# Refining a minibinder against a Litorimonas hydroxylase-domain protein

The target was an aspartyl/asparaginyl/proline hydroxylase domain-containing protein from Litorimonas cladophorae, possibly a single domain of it.

Target sequence: MDPHVVDRVKLPLSYDAARLRAEYDAMGLHPYMFYSTVMLKLPHERKPEDPPTRSPYIMSLIEAFNQHTQVTLARLLRLEPGSEVRQHCDPMLGLEVPDSVVRLTIPIFGGENVTFYLNDTPVPMQAGECWYLKLSDQHRITHGGLEERVNLTIDMKPTQWVRDLIQDSYTAAQSHS

Starting minibinder, 63 residues: SLEEEVVERRMRAFAASLNEKDIELNIEDSEALLEADGPNGDPRLPTFIEILKEVREQKRARR

Backbone model:
Amino acid sequence: MDPHVVDRVKLPLSYDAARLRAEYDAMGLHPYMFYSTVMLKLPHERKPEDPPTRSPYIMSLIEAFNQHTQVTLARLLRLEPGSEVRQHCDPMLGLEVPDSVVRLTIPIFGGENVTFYLNDTPVPMQAGECWYLKLSDQHRITHGGLEERVNLTIDMKPTQWVRDLIQDSYTAAQSHS
Amino acid sequence: SLEEEVVERRMRAFAASLNEKDIELNIEDSEALLEADGPNGDPRLPTFIEILKEVREQKRARR
């Protein structure tokens, strides 16, 4: 894969959006304004004495990645209606950078009239999909919708497994378009 | 500017609506975002943090 050419790939992974939303709702997160991030406790950070998680589906999803690569961070990214994420880039998310991180994006809900622009081009993400986005390139989010937009992001080491997953998905997408 | 004044009024109304625990959580989250994002972050965060802290002190004075 040429990291300078591929900026977006929908991966062949699909999650139950209704279960994701139900678990988000059950967390009872505090009110916020504009844009908020919520750090999730990773499966390997849990202790036997911890109470049962309120988000077992999300935890099992993260653990599935942990079986193939090292997940280093998981977050819920929350954007209120009428707000935006200004154009920016995240240099350490470029696969060509030493010690980089792969960030996968899984929309949970709130996508109506929300646009994620990557390299000035909309990314047509739907709830429950899993996307690789080259976030070292310029990106921004606009929110013209009526409810909050929530995405799950999962960061992992750029092992050969995840690089192959991205490449194979890109190759498959080219044969269908 | 007029847009800034409108946003600041929203910030104050939001902060006033929170209990003390939620004010503290918003301060903590906003400070973490400011540190993590640096110069590319949301330029409203410094003002938001100031307003949250100001409202927190106002609520503490009324107890």
């Amino acid at each position: 894969m040429d990291p300078h050419v591929v900026d977006r790939v929908k991966l062949p992974l699909s999650y139950d959006a209704a279960r994701l939303r139900a678990e988000y709702d059950a967390m009872g997160l505090h009110p916020y304004m504009f844009y908020s991030t919520v750090m999730l406790k990773l499966p390997h950070e849990r202790k036997p004495e911890d109470p049962p998680t309120r988000s077992p589906y999300i935890m099992s999803l993260i653990e599935a990645f942990n079986q193939h690569t090292q997940v280093t961070l998981a977050r819920l990214l929350r954007l209120e209606p009428g707000s935006e994420v200004r154009q920016h880039c995240d240099p350490m998310l470029g696969l060509e950078v030493p010690d980089s991180v792969v960030r996968l994006t899984i929309p949970i809900f709130g996508g109506e009239n929300v646009t994620f622009y990557l390299n000035d081009t909309p990314v047509p993400m739907q709830a429950g999909e899993c996307w690789y986005l080259k976030l070292s390139d310029q990106h921004r989010i606009t929110h013209g919708g009526l409810e909050e937009r929530v995405n799950l992001t999962i960061d992992m080491k750029p092992t050969q497994w995840v690089r192959d997953l991205i490449q194979d998905s890109y190759t498959a997408a080219q044969s269908h378009s | 500017s007029l847009e800034e004044e409108v946003v600041e009024r929203r910030m104050r109304a939001f902060a006033a609506s929170l209990n003390e625990k939620d004010i503290e959580l918003n301060i903590e989250d906003s400070e973490a975002l400011l540190e993590a994002d640096g110069p590319n972050g949301d330029p409203r965060l410094p003002t938001f943090i100031e307003i949250l802290k100001e409202v927190r002190e106002q609520k503490r004075a009324r107890r």

Every structure and binding outcome here was computed; none was measured.

The site centered on a target loop running from H30 to F34. In the binder's first helix, R10, M11 and F14 gathered around target M33, and R10 also formed a salt bridge with target E80. From the second helix, N26 hydrogen-bonded to the backbone of target P31, and D29 to target H30. Binder P43, in the following loop, rested on target R86, while R44 and F48 of the third helix met target F34 and M33, respectively.

Each mutant was built on the baseline, the best design up to that point, and compared with it. All replacements were in the binder.

## G41A + D42M

This mutant came out far ahead in the prediction. Both positions lay in the binder loop before the third helix and had only grazed the target. Now A41 made a backbone-to-backbone hydrogen bond with target R86 and packed against H88, while M42 lay on target Y35 and V85. Binder D29 and L33 also engaged target S36, although binder R10 lost its salt bridge and D37 came near the like-charged target D90.

Alanine restricts a backbone more than glycine does, and methionine suits a nonpolar patch better than aspartate, so either could have helped. Both were carried into the new baseline.

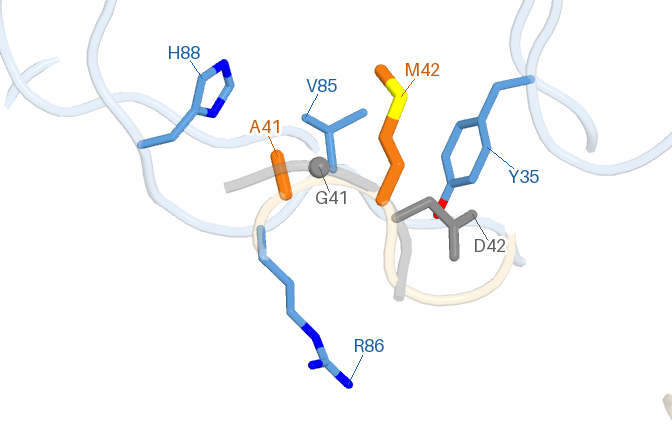
G41A + D42M beside target Y35, V85, R86 and H88, with old side chains in gray, new ones in orange and target residues in blue. These views use one predicted model apiece and draw its polar contacts as dashes; the description keeps to bonds found in a majority of the models.

## N26G + A41G

The prediction was a large loss. Binder N26 had hydrogen-bonded to the backbone of target P31, and A41 to that of R86; neither glycine kept a steady contact. Binder M42 also slipped off target V85. Anchors at both ends of the interface had gone at once, and the added flexibility may have raised the cost.

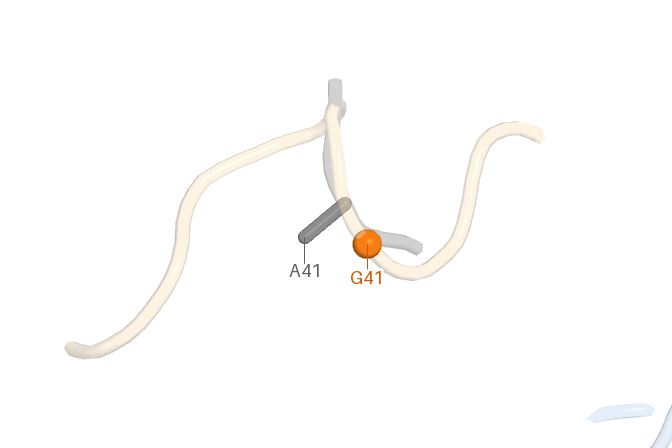
A41G, with the old binder overlaid on the new pose and no target residue near enough to draw.

## F14R + L25Y + D29E + F48I

This combination fell far behind in the prediction, and its pose shifted. R14 reached target E80 and the Y32 backbone, but gave up the phenylalanine's packing on P31 and Y32. Y25 stayed on target H30, and I48 added target Y35 to its contacts. E29, just one carbon longer than aspartate, lost the hydrogen bonds to target H30 and S36. The new polar contacts apparently could not replace the old fit.

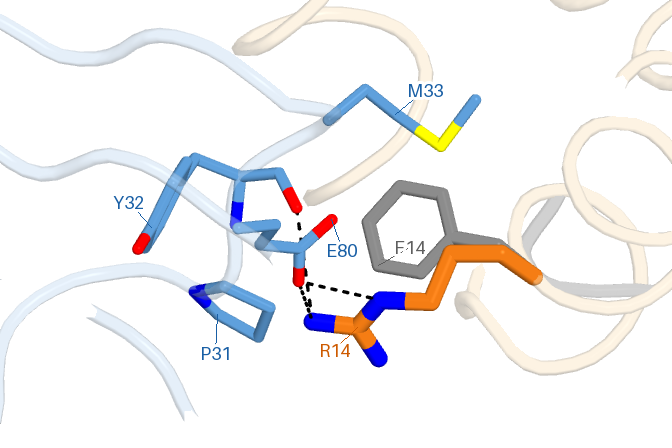
F14R near target P31, Y32, M33 and E80, with the old binder overlaid on the new pose.

## A16E + D37Y + A41G + F48Y

A much weaker binder was expected here, again in a shifted pose. Position 16 had no steady contact before or after. Y37 removed the like-charge pairing with target D90 but found no partner, and Y48 kept target F34 while losing M33. G41 once more lacked the contacts with target R86 and H88, making it a plausible, though not isolated, cause.

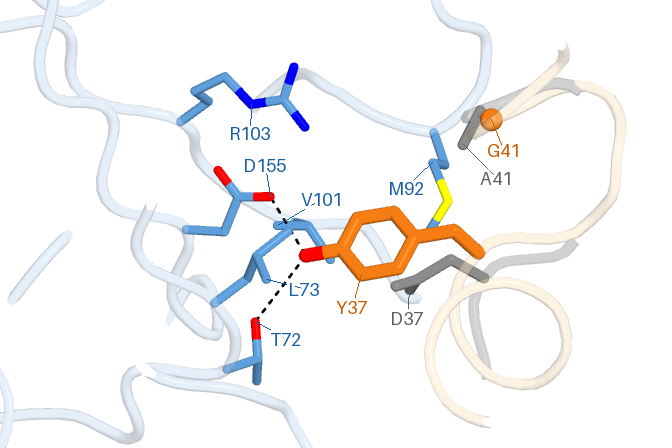
D37Y + A41G, with the old binder overlaid on the new pose and target residues including M92, V101, R103 and D155.

## M11R + F14K

These replacements were computed to be strongly unfavorable, and the mutant could not be placed on the target with confidence. Binder M11 had covered target M33 and F34, and F14 had spanned target P31 to M33. Burying positive charges against this largely nonpolar surface would probably cost more in lost hydration than it returned.

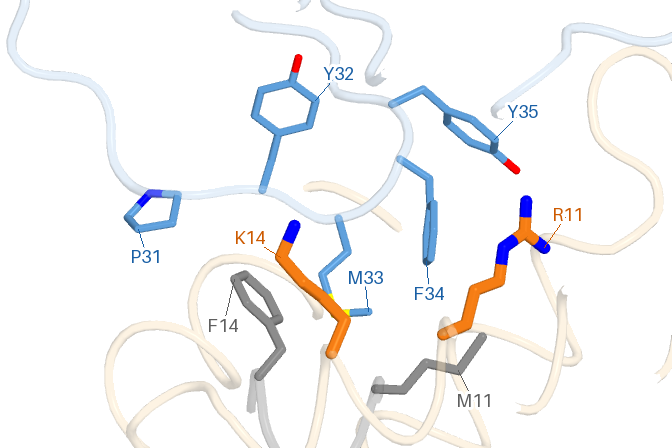
M11R + F14K with target P31, Y32, M33, F34 and Y35.

## F14D + P43S + R44Q + F48M

The mutant came out behind in the prediction. S43 hydrogen-bonded to target R86, where proline had packed, and Q44 bonded to target Y35 and the backbones of G82 and E84. M48 preserved the packing on target M33 and F34. However, D14 retained only target M33, and binder D29 and L33 lost their bond and packing with target S36. Extra hydrogen bonds did not ensure a gain, perhaps because a charge had replaced a well-seated ring.

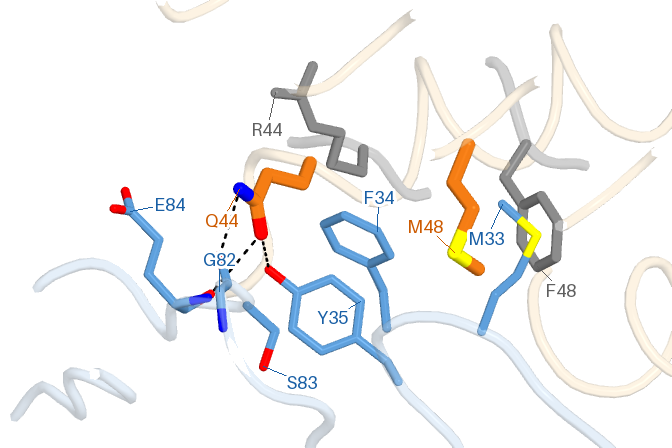
R44Q + F48M among target M33, F34, Y35, G82, S83 and E84.

## R10W + L45Y

A large predicted loss came with a change of pose. W10 only brushed target M33, on which arginine had packed. At the start of the third helix, L45 had rested on target Y35; the tyrosine instead packed on F34 and bonded to the Y35 backbone. Binder M11 lost target M33 too, suggesting that the bulky rings had displaced the binder.

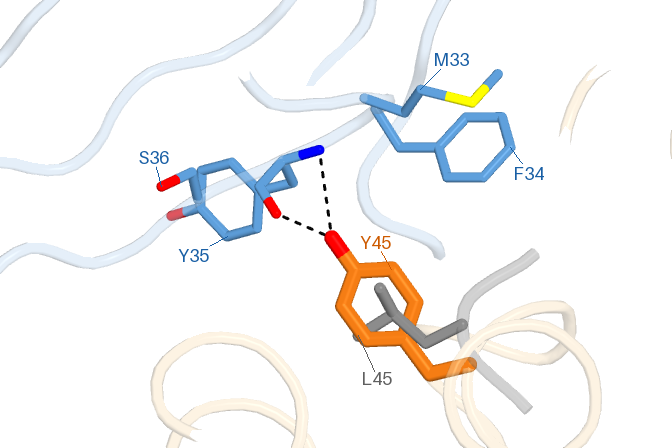
L45Y beside target M33, F34, Y35 and S36.

## L25F + D29V

This pair was expected to bind much more weakly. F25 lay against target H30 as leucine had. V29 still touched target S36, but a hydrocarbon side chain could not reproduce the aspartate's hydrogen bonds to H30 and S36. Those bonds seemed the likelier explanation, although binder M42 also lost target V85.

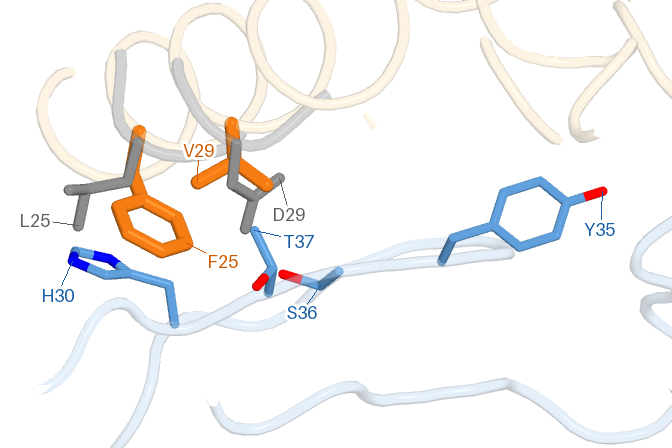
L25F + D29V near target H30, Y35, S36 and T37.

## N26F + P43Q

The computed effect was sharply unfavorable, with no reliable pose to inspect. Phenylalanine had no amide to offer the target P31 backbone, and glutamine removed the rigid proline that had rested on target R86. Either change could have undermined docking.

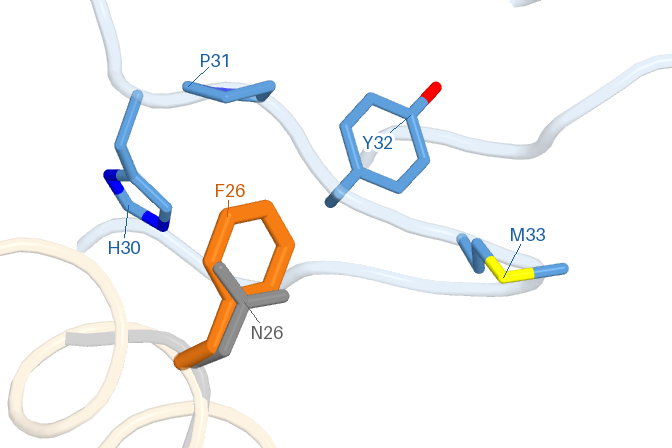
N26F, laid onto the baseline pose, with target H30, P31, Y32 and M33.

## F14Y + L18F + D29E + P43E

This mutant trailed far behind in the prediction, and its placement was uncertain. The replacements enlarged both binder residues lying on target P31, lengthened the aspartate bonded to target H30 and S36, and removed the proline beside target R86. Glutamate next to that arginine might have looked attractive, but it did not rescue the combination.

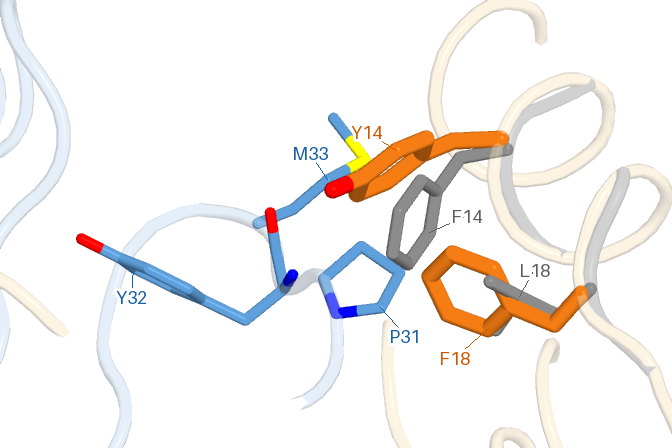
F14Y + L18F, laid onto the baseline pose, with target P31, Y32 and M33.

## D22N + A36E + P43Y + L45V

The result was a large predicted loss without a dependable pose. Binder D22 and A36, both in the second helix, had been marginal contacts, whereas P43 and L45 had packed on target R86 and Y35. Disturbing the latter pair, where the loop entered the third helix, was one possible cause, but the contacts could not settle it.

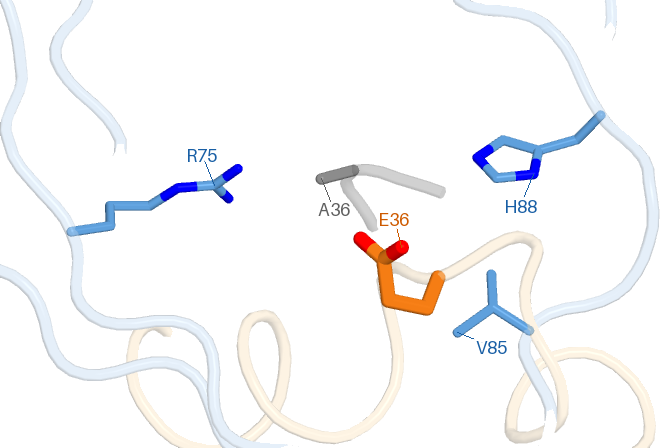
A36E, laid onto the baseline pose, with target R75, V85 and H88.

## L18F + D22L

The prediction put this pair far behind, with no well-defined binding mode. Binder L18, in the loop after the first helix, had packed on target P31, while D22 had scarcely reached target H30 and P31. Added hydrophobic bulk may have crowded this edge or disturbed the binder's own turn.

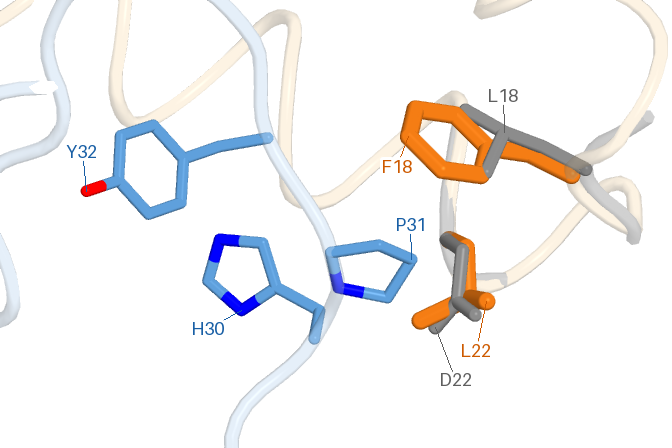
L18F + D22L, laid onto the baseline pose, with target H30, P31 and Y32.

## F14L + L25F + D37R + M42I

Binding was expected to be far weaker. L14 and F25 kept their predecessors' target partners. R37 replaced the like-charge pairing with target D90 by another with R103, while bonding to target Y35 and packing on H88. Binder A41 lost H88, and the shorter, branched I42 held target Y35 but missed V85. Reversing the charge may simply have moved the repulsion while loosening the binder loop.

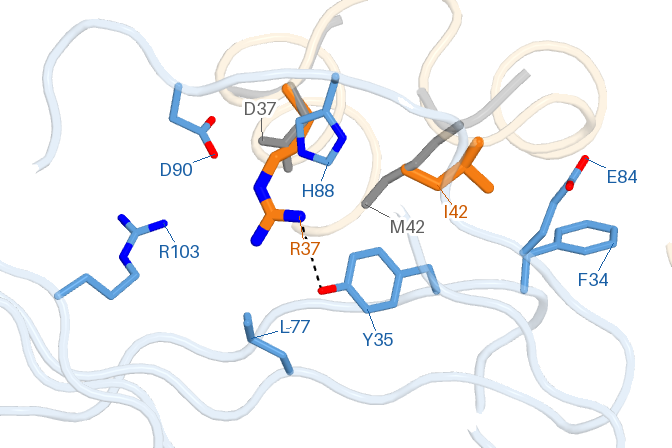
D37R + M42I with target F34, Y35, L77, E84, H88, D90 and R103.

## F14W + L18W

The tryptophans were computed to be highly unfavorable. W14 kept target M33 and bonded to the Y32 backbone, but no longer packed on P31 or Y32; W18 covered those instead. The same target residues remained in contact, so the size of the loss was not readily explained, though the larger rings may have fitted poorly together.

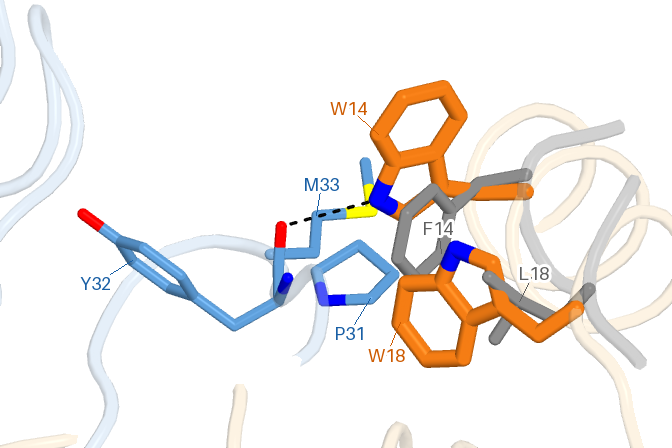
F14W + L18W against target P31, Y32 and M33.

## R10W + M11Y + D29Q + A41T

A steep loss was predicted, and no trustworthy complex emerged. The mutant put large rings where binder R10 and M11 had met target M33, changed the aspartate bonded to target H30 and S36, and added a branched side chain near target H88. With several anchors altered, no single cause could be assigned.

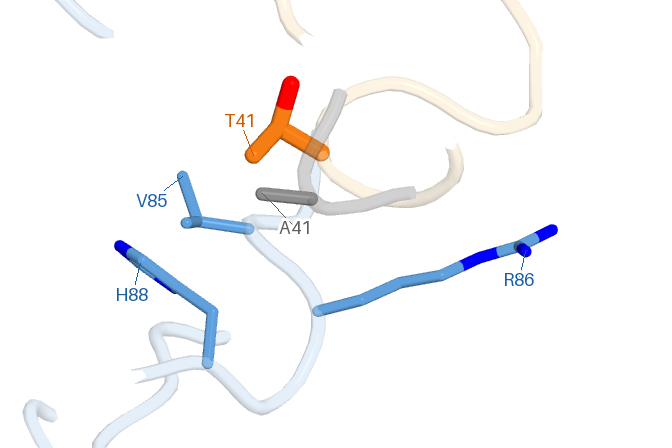
A41T beside target V85, R86 and H88.

## V7I + P43L + R44M + L45I

This set finished far behind in the prediction. I7, in the first helix, kept target F34, and L43 kept target R86. Yet M44 and I45 lost the packing that arginine and leucine had made on target F34 and Y35. Hydrophobicity alone appeared insufficient: even leucine's isomer missed the ring in this combination.

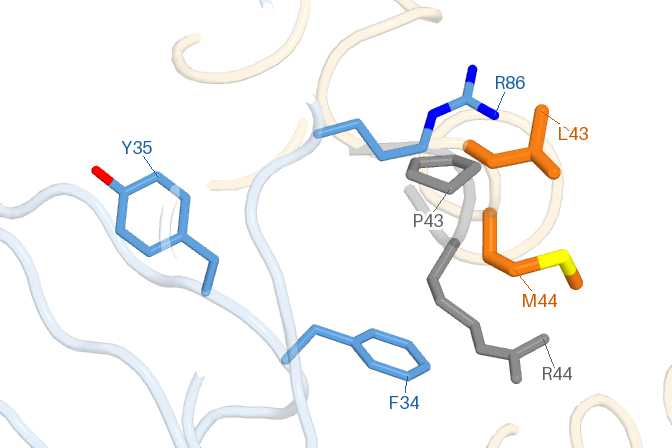
P43L + R44M near target F34, Y35 and R86.

## A36E + N40E + R44K + F48Y

This mutant was expected to be a stronger binder. Where alanine had hardly reached the target, E36 formed a salt bridge with target R103. E40 remained a glancing neighbor of target R86, K44 kept the packing on target F34, and Y48 held both M33 and F34. Binder L18 let go of target P31.

Acidic side chains plausibly complemented the target's arginines while the other replacements preserved the core, though none was tested alone. A36E and F48Y had each appeared in a losing mutant, showing that a combination's outcome need not apply to each member. All four replacements entered the baseline.

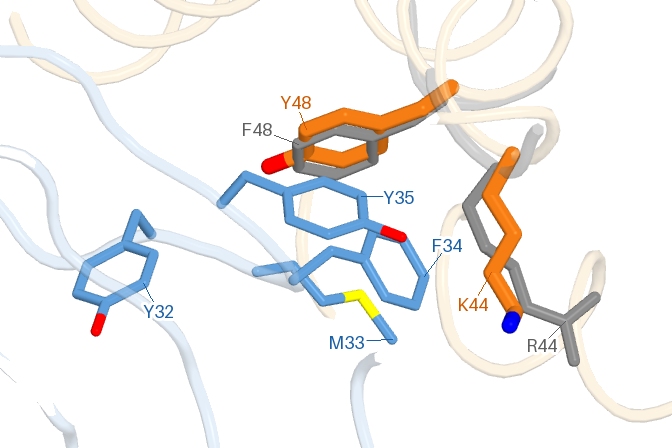
R44K + F48Y with target Y32, M33, F34 and Y35.

## L25D + A32I

The prediction was essentially unchanged. D25 still lay against target H30, and I32, in the second helix, turned a faint contact with target T37 into packing on T37 and M39. Meanwhile, binder E36 lost its salt bridge with target R103, and D29 its packing on target S36. Gains and losses may have canceled, and the baseline was retained.

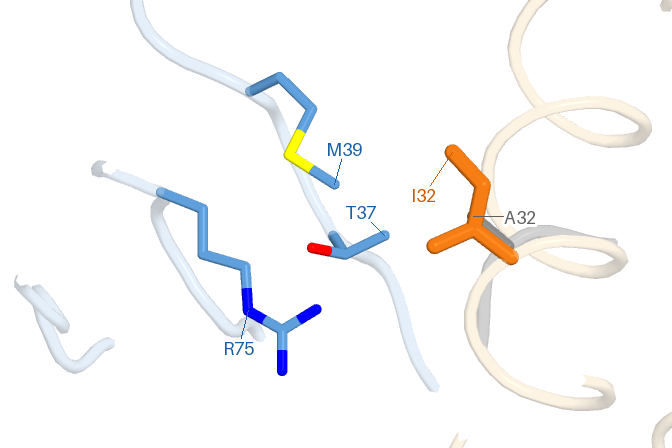
A32I beside target T37, M39 and R75.

## F14L + L33R + E40Q + M42T

A weaker binder was predicted. L14 preserved the contacts with target P31 to M33, and Q40 stayed peripheral. R33 kept leucine's packing on target Y35 to T37 and bonded to T37, but brought a positive charge near target R75. T42 missed target V85, binder L45 lost target Y35, and binder D29 lost target S36. Repulsion and thinner packing probably outweighed the restored salt bridge between binder R10 and target E80.

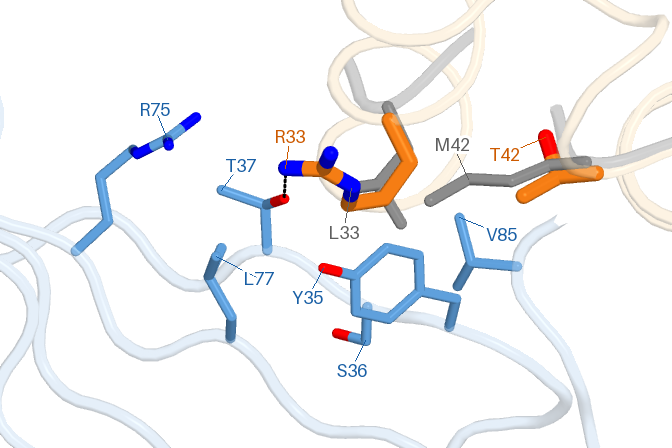
L33R + M42T among target Y35, S36, T37, R75, L77 and V85.

## The final design

The best design carried A36E + N40E + G41A + D42M + R44K + F48Y. It came out far ahead of the start in the prediction, with a confidently modeled interface.

Final sequence: SLEEEVVERRMRAFAASLNEKDIELNIEDSEALLEEDGPEAMPKLPTYIEILKEVREQKRARR

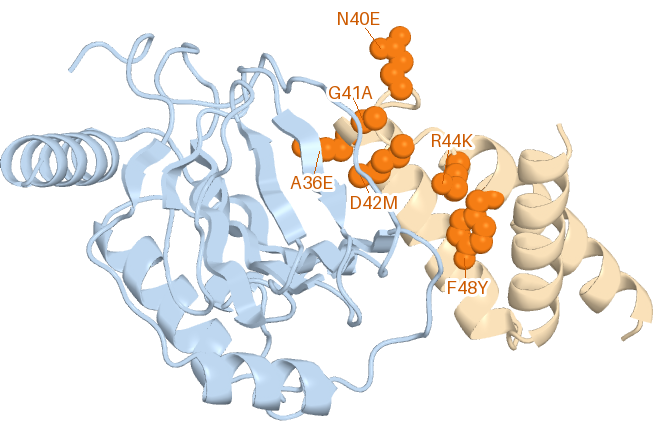
The final complex, with the target in pale blue, the binder in pale orange and the side chains that differ from the start as orange spheres.

## What this target wants from a binder

The predictions favored a close-fitting hydrophobic core over target P31 to Y35. It came from binder M11, F14, L33 and L45, an aromatic residue at 48, and a long, positively charged side chain at 44. Every mutant that replaced F14 fell behind, although each also carried other changes.

Beside that core, the predictions favored short polar anchors: binder N26 for the target P31 backbone, and D29 for target H30 and S36. In the binder loop, they favored alanine at 41 against target R86 and H88, methionine at 42 to reach both target Y35 and V85, and proline at 43. Glutamate at binder 36 suited target R103, though a mutant lacking that salt bridge fared about as well. Binder position 25 appeared more tolerant, accepting aspartate alongside A32I.

The predictions argued against glycine at the anchors, charges at binder 11 and 14, extra bulk at 10, 14 and 18, and arginines near target R75 or R103. Binder D37 remained close to target D90, but neither mutant that replaced it came out ahead. Overall, added contacts were favored when the existing core and anchors stayed in place.